Scientist: The target is a BclA C-terminal domain-containing protein from Eubacteriales: MSIVPVPGPTGATGPTGPIGPTGPTGTAPAPQALYAVAPAAQTPASAGSSLTFPTNQMVLGTEITHTAGSGDFILTQPGSYEVHYTVNAASSDAPTLASVQLNANGTLVPGSLATNSIATSGKPVLLANTTALTIPGTTTLTLVTNTANTTFTNGSILIHKLS

The starting binder is a nanobody, numbered sequentially along its chain: QVQLVETGGGLVQPGGSLKLSCAASGSISDFLQMGWYRQAPGKQRELVATMLSDGASGSEDSVKGRFTISRDNAKNTVYLQMNSLKPEDTAVYYCNAMKLDGTIYHYWGQGTQVTVSS

Predicted starting complex, target first:
Amino acid sequence: MSIVPVPGPTGATGPTGPIGPTGPTGTAPAPQALYAVAPAAQTPASAGSSLTFPTNQMVLGTEITHTAGSGDFILTQPGSYEVHYTVNAASSDAPTLASVQLNANGTLVPGSLATNSIATSGKPVLLANTTALTIPGTTTLTLVTNTANTTFTNGSILIHKLS
Amino acid sequence: QVQLVETGGGLVQPGGSLKLSCAASGSISDFLQMGWYRQAPGKQRELVATMLSDGASGSEDSVKGRFTISRDNAKNTVYLQMNSLKPEDTAVYYCNAMKLDGTIYHYWGQGTQVTVSS
Repeated sequence: MSIVPVPGPTGATGPTGPIGPTGPTGTAPAPQALYAVAPAAQTPASAGSSLTFPTNQMVLGTEITHTAGSGDFILTQPGSYEVHYTVNAASSDAPTLASVQLNANGTLVPGSLATNSIATSGKPVLLANTTALTIPGTTTLTLVTNTANTTFTNGSILIHKLS
Repeated sequence: QVQLVETGGGLVQPGGSLKLSCAASGSISDFLQMGWYRQAPGKQRELVATMLSDGASGSEDSVKGRFTISRDNAKNTVYLQMNSLKPEDTAVYYCNAMKLDGTIYHYWGQGTQVTVSS
């Protein structure tokens, strides 16, 4: 009595090849940012004067430098940077304009201008802007007033390298 | 390029009056702000009076009620009426204008001398 062989099931698909080696871990660029604050009142002597920042609240990396109390922010490497600033402005000589801008090596950073009208003596107004710049080499950023007789309080500036 | 020319300075007795004029070479309706500043010997230049583009105007406390800023857009001229003049008002008076053209431009006149003395 012979048993008729039943065809076996189709063989399993061969084993999936081994998972390839994990690709090399990508190296993200080290973060490059600086956040400085100036909470106390300051009254620059003239239009074109830099605001000063006594406190470096956050520093990431080494490519953006600022000496505490200076008005100068040094971008040491080529690349693209984002800059955001805020400050309150008041004057005893209302009505008057208040205005600030960012300068890169003494030249206006396009789009960084902020203006407001102080309608009431001693009542502060906000000046703020966000801008970006691409630099070919070492660059000094300053936040400068376009007006005399303006007292600035509660200032902050954030500089962030994008690439 | 804007040029500003001040006129109307001079010697005046205490209690007297002067009217300063600042003629602009272009339309003053384009300025964000016009104003008068003064500089006494050995002092920093100080703001005296301002006029904003919307017509809001004011003067600093030491001259409030005595000095009035005004304008005539048709003549492209800004004025400073100075009344009840005091010896401490002795200074060079400068016209200033602020214009937005990509950035803030400041234009200054050459100044006009005001001397208040008996």

Every structure and binding outcome here is computed rather than measured.

The first mutation is Gln33Gly in the binder's CDR1, where the glutamine hydrogen-bonds to the backbone of target Leu97. Is it predicted to be affinity-enhancing, affinity-reducing or neutral?

Colleague: Strongly affinity-reducing, by prediction, so the starting design remains our reference. The variant has no reliable bound position, probably because glycine leaves no side chain to reach the target.

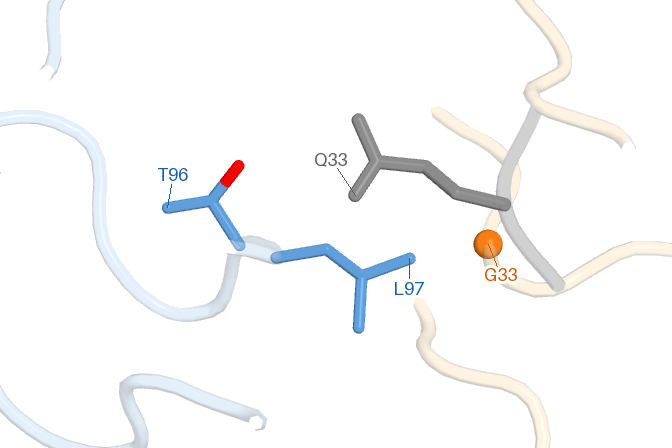
Binder mutation Gln33Gly, with the old side chain in gray, the new residue in orange, and target Thr96 and Leu97 in blue. Only one of the repeated predictions is pictured each time, with dashes for its possible hydrogen bonds; only those that persist from model to model count as bonds in the text.

Scientist: In CDR2, Leu52 rests against target Pro95 and Thr96, while Ser57 grazes Pro95. Is binding lost with Leu52Tyr plus Ser57Glu?

Colleague: Yes, predicted binding declines sharply, and no convincing complex forms. The tyrosine may crowd the proline, or the new charge may be unwelcome, but the two effects can't be separated.

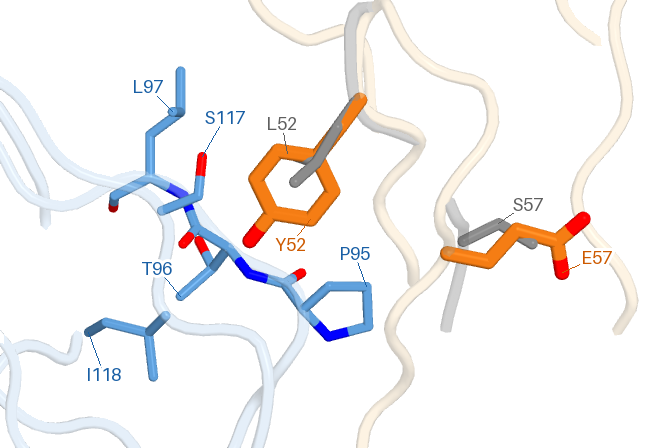
Leu52Tyr and Ser57Glu, overlaid on the reference pose, near target Pro95, Thr96, Leu97, Ser117 and Ile118.

Scientist: Binder Leu32, in CDR1, lies against target Leu97. What happens to binding with Leu32Ser?

Colleague: It is expected to deteriorate. The binder's placement becomes uncertain, plausibly because a small polar serine cannot replace the hydrophobic contact between leucines.

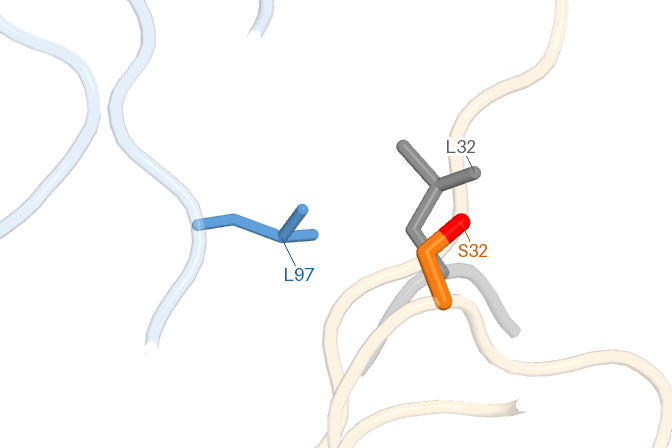
Leu32Ser beside target Leu97.

Scientist: At that same contact with target Leu97, is binding preserved, improved or reduced following Leu32Asn?

Colleague: Greatly reduced in the prediction, with no settled pose. Asparagine is close to leucine in size but polar, which suggests that this position needs nonpolar surface.

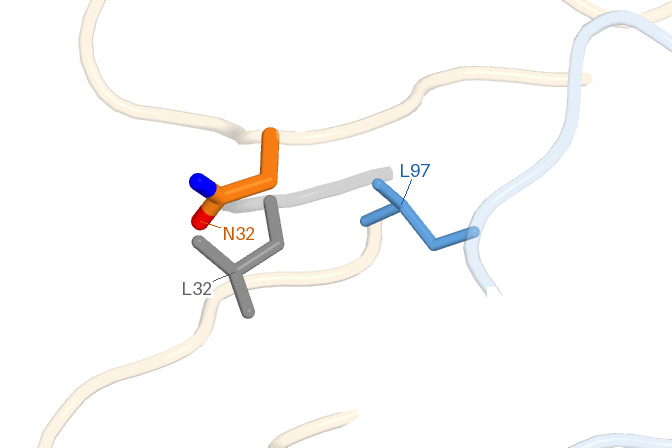
Leu32Asn beside target Leu97.

Scientist: Leu32Ile changes that leucine again, and Ile104Thr changes a CDR3 residue that leans on target Asn146. Together, do they give the target a stronger partner than the reference?

Colleague: No, a much weaker one is predicted, and its contacts can't be assigned. Isoleucine keeps position 32 hydrophobic but moves the branch, while threonine makes position 104 smaller and more polar. Either could be responsible.

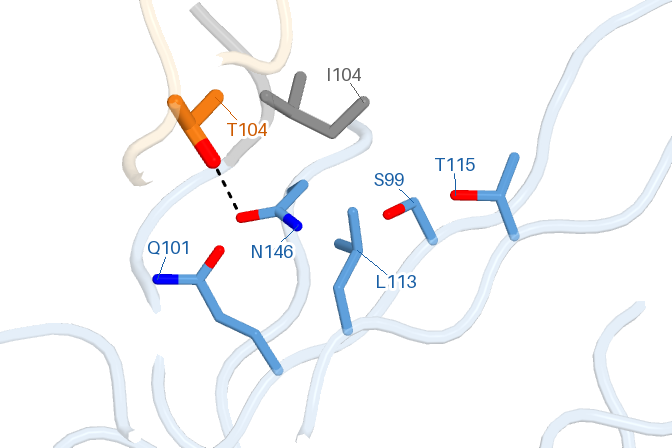
Ile104Thr from the paired variant, with target Ser99, Gln101, Leu113, Thr115 and Asn146.

Scientist: Take the claim that Ile104Thr alone, at the contact with target Asn146, binds better than the reference. Agree or disagree?

Colleague: Disagree; it is modelled to bind far worse, again without a dependable pose. This mutation is damaging enough by itself that the previous pair says little about Leu32Ile. Threonine probably covers the target surface less well than isoleucine.

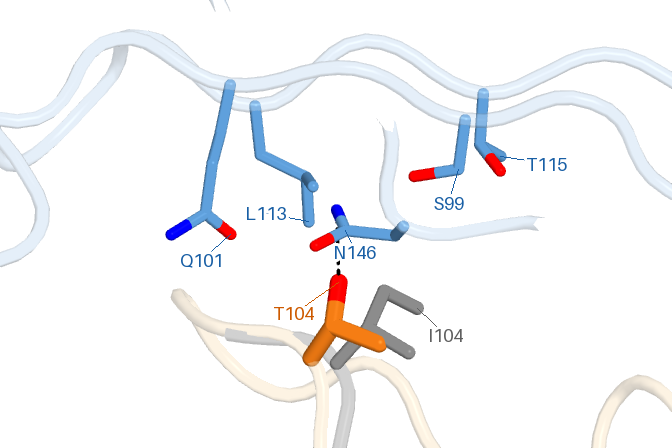
Ile104Thr alone, with target Ser99, Gln101, Leu113, Thr115 and Asn146.

Scientist: How would you categorise Gln33Ser, which replaces the glutamine bonded to the backbone of target Leu97?

Colleague: As heavily reducing predicted affinity. No clear binding arrangement emerges. Serine can form hydrogen bonds, but it is probably too short to span the gap to this target strand.

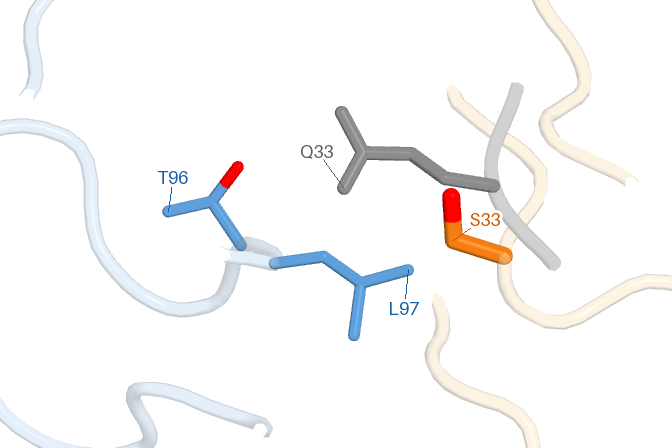
Gln33Ser near target Thr96 and Leu97.

Scientist: Is binding lost with Ile104Gln, which swaps the isoleucine against target Asn146 for an amide side chain?

Colleague: Yes, computed binding falls steeply, and the binder finds no definite place on the target. An amide could in principle pair with asparagine, but a flexible polar chain seems a poor substitute for compact hydrocarbon here.

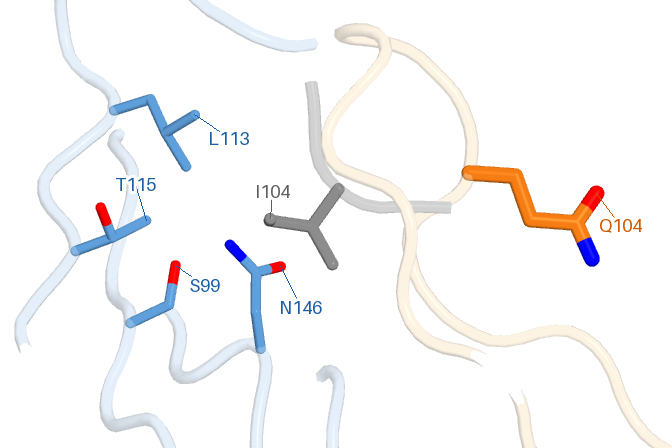
Ile104Gln, overlaid on the reference pose, with target Ser99, Leu113, Thr115 and Asn146.

Scientist: Ala56, in CDR2, only brushes target Pro95. What happens when the binder carries Ala56Ile?

Colleague: Predicted binding improves, and this variant becomes the reference. Ile56 now sits against Pro95. The larger hydrophobic side chain likely reaches a part of the proline's nonpolar ring that alanine leaves uncovered.

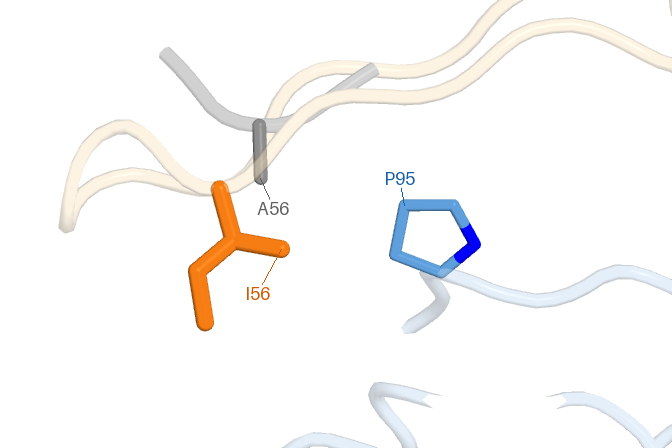
Ala56Ile beside target Pro95.

Scientist: In CDR3, Leu100 makes glancing contact with target Leu113, and Ile104 meets target Asn146. With Ile56 retained, is binding preserved, improved or reduced following Leu100Ile plus Ile104Leu?

Colleague: Reduced, according to the prediction, and the pose is in doubt. Both mutations preserve size and hydrophobicity, so the location of the side-chain branch seems to matter at one or both positions.

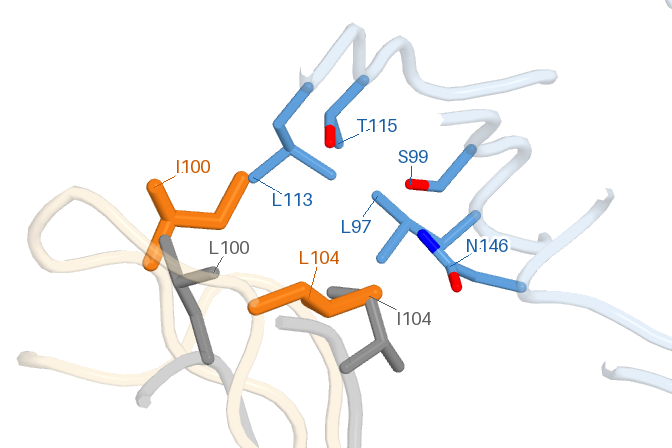
Ile104Leu and Leu100Ile with target Leu97, Ser99, Leu113, Thr115 and Asn146.

Scientist: In the current reference, binder Gln33 presses on target Thr96 and hydrogen-bonds both to it and to the Leu97 backbone. Does Gln33Tyr give the target a stronger partner?

Colleague: Yes, a much stronger one is predicted, so the reference now carries Tyr33 and Ile56. The tyrosine lies against Thr96 without the glutamine's hydrogen bonds. A broad, rigid ring apparently more than repays their loss, suggesting that reach and contact surface matter most here.

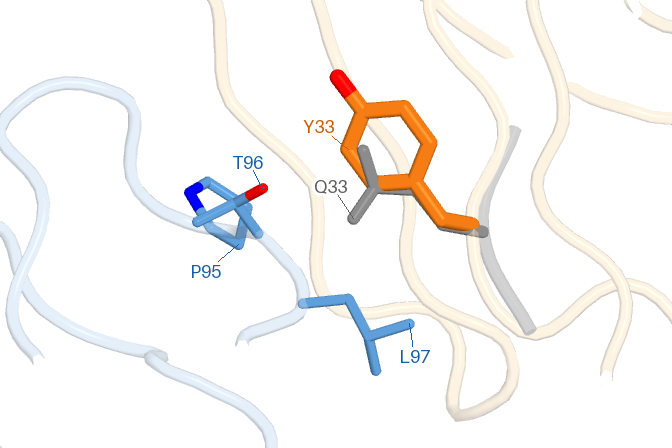
Gln33Tyr with target Pro95, Thr96 and Leu97.

Scientist: In CDR3, Thr103 hydrogen-bonds to target Gln101, and Ile104 still meets target Asn146. Suppose I claim that Thr103Leu plus Ile104Val makes a better binder. Do you agree?

Colleague: I disagree; it is expected to bind much worse, with no trustworthy complex. Leucine's side chain cannot hydrogen-bond, and valine is a carbon smaller than isoleucine. Either loss could contribute.

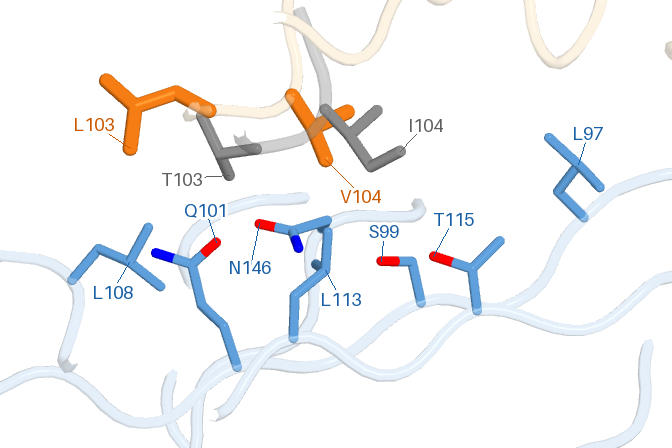
Ile104Val and Thr103Leu with target residues including Ser99, Gln101, Leu108 and Asn146.

Scientist: Which category fits Ile104Asp, at that same contact with target Asn146?

Colleague: Affinity-reducing, by a large computed margin. The bound geometry is unresolved, but partly burying a charged carboxylate would probably cost favorable interactions with water while giving up isoleucine's packing.

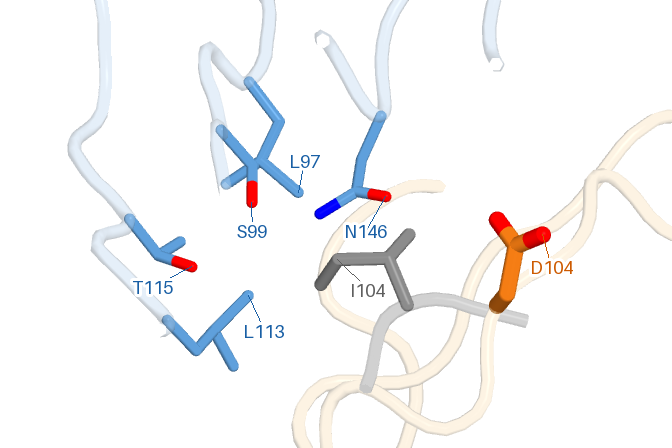
Ile104Asp, overlaid on the reference pose, with target Leu97, Ser99, Leu113, Thr115 and Asn146.

Scientist: Is binding lost with Ile104Phe, which puts an aromatic ring where isoleucine meets target Asn146?

Colleague: Yes, predicted binding drops a long way, and the binder cannot be placed reliably. Hydrophobicity alone appears insufficient. The wide, flat ring may not fit the space that isoleucine occupies.

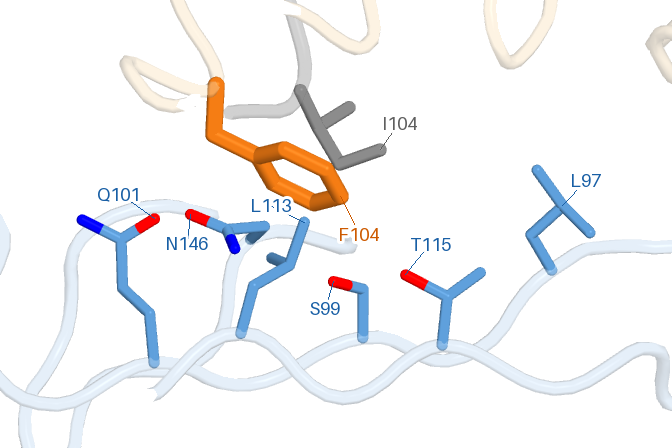
Ile104Phe with target Leu97, Ser99, Gln101, Leu113, Thr115 and Asn146.

Scientist: Binder Leu52 covers target Pro95 and Thr96, and binder Thr103 bonds to target Gln101. What happens with Leu52Gly plus Thr103Gln?

Colleague: Modelled binding deteriorates severely, leaving no well-defined interface. Glycine removes the side chain covering the proline, and glutamine may be too long to reproduce threonine's bond. Their shares of the loss are unknown.

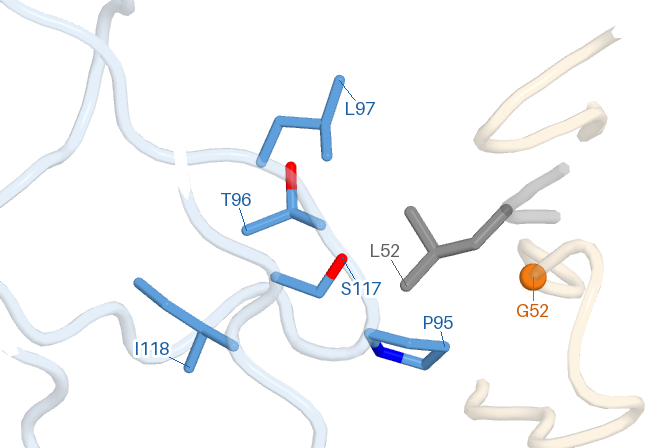
Leu52Gly with target Pro95, Thr96, Leu97, Ser117 and Ile118.

Scientist: Binder Tyr33 rests on target Thr96, and His106 in CDR3 hydrogen-bonds to the backbone of target Asn146. Is binding preserved, improved or reduced following Tyr33Asn plus His106Ser?

Colleague: Predicted binding is greatly reduced, and the pose is uncertain. Both rings give way to short polar groups that may not reach their partners. That fits the earlier short residues at position 33, though neither mutation is isolated here.

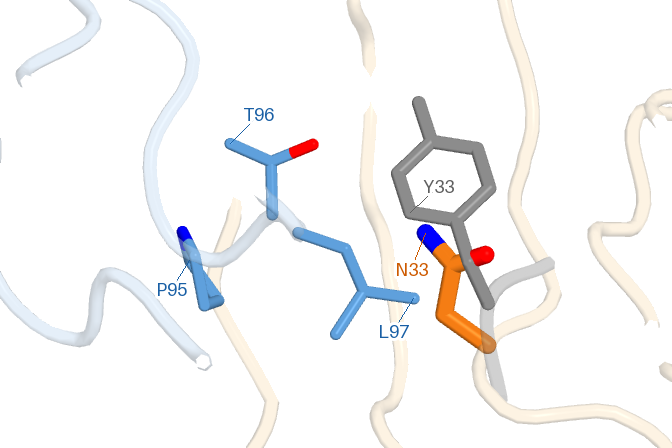
Tyr33Asn with target Pro95, Thr96 and Leu97.

Scientist: Neither Asp101 nor Tyr105, in the binder's CDR3, touches the target consistently. Does Asp101Gly plus Tyr105Leu make a stronger partner than the reference?

Colleague: Yes, a stronger one by prediction, and both mutations are carried forward. Neither new residue makes lasting contact either, but binder Ile104 now also meets target Ser99. The loop may settle differently, although the contacts don't establish why, or which mutation matters.

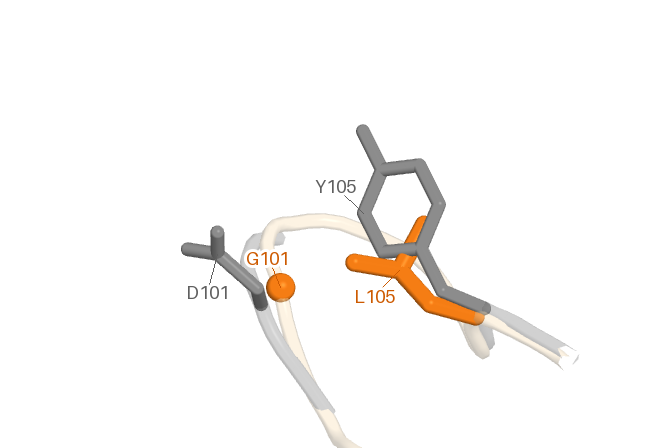
Asp101Gly and Tyr105Leu, with no target residue close enough to be drawn.

Scientist: Which design is best overall?

Colleague: The one combining Gln33Tyr, Ala56Ile, Asp101Gly and Tyr105Leu. It has a confidently modelled interface and is predicted to bind far better than the start. Its sequence is: QVQLVETGGGLVQPGGSLKLSCAASGSISDFLYMGWYRQAPGKQRELVATMLSDGISGSEDSVKGRFTISRDNAKNTVYLQMNSLKPEDTAVYYCNAMKLGGTILHYWGQGTQVTVSS

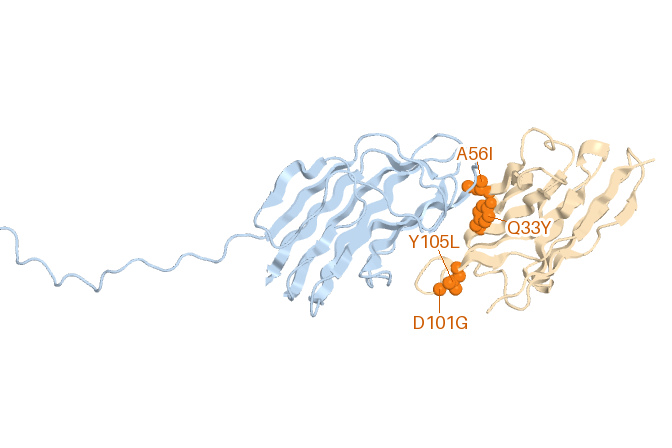
The whole final complex, with the target in pale blue, the binder in pale orange, and side chains that differ from the start as orange spheres.

Scientist: What does this target want from a binder?

Colleague: The predictions favor close, largely nonpolar coverage of target Pro95, Thr96 and Leu97. On the binder, that means leucine at 32, tyrosine's broad ring at 33 and isoleucine at 56. Leu52 covers the same stretch, though it is only changed alongside other mutations.

They also favor isoleucine at binder position 104, against target Leu97, Ser99 and Asn146. Polar, charged and aromatic replacements each fare far worse alone, and the paired variants containing leucine or valine also lose. Nearby, binder Gly101 and Leu105 are favored as a pair, perhaps through loop shape.

The modelled interface retains hydrogen bonds from binder Thr103 to target Gln101 and from binder His106 to the target's Asn146 backbone, though their separate worth is untested. Binder Leu47 meets target Asp93, binder Thr50 bonds to the target's Pro95 backbone, and binder Met98 lies against target Leu97 and Thr147, but no variant probes those positions.

The predictions argue most directly against polar residues at binder position 32, very small ones at 33, and changes to isoleucine's shape or chemistry at 104.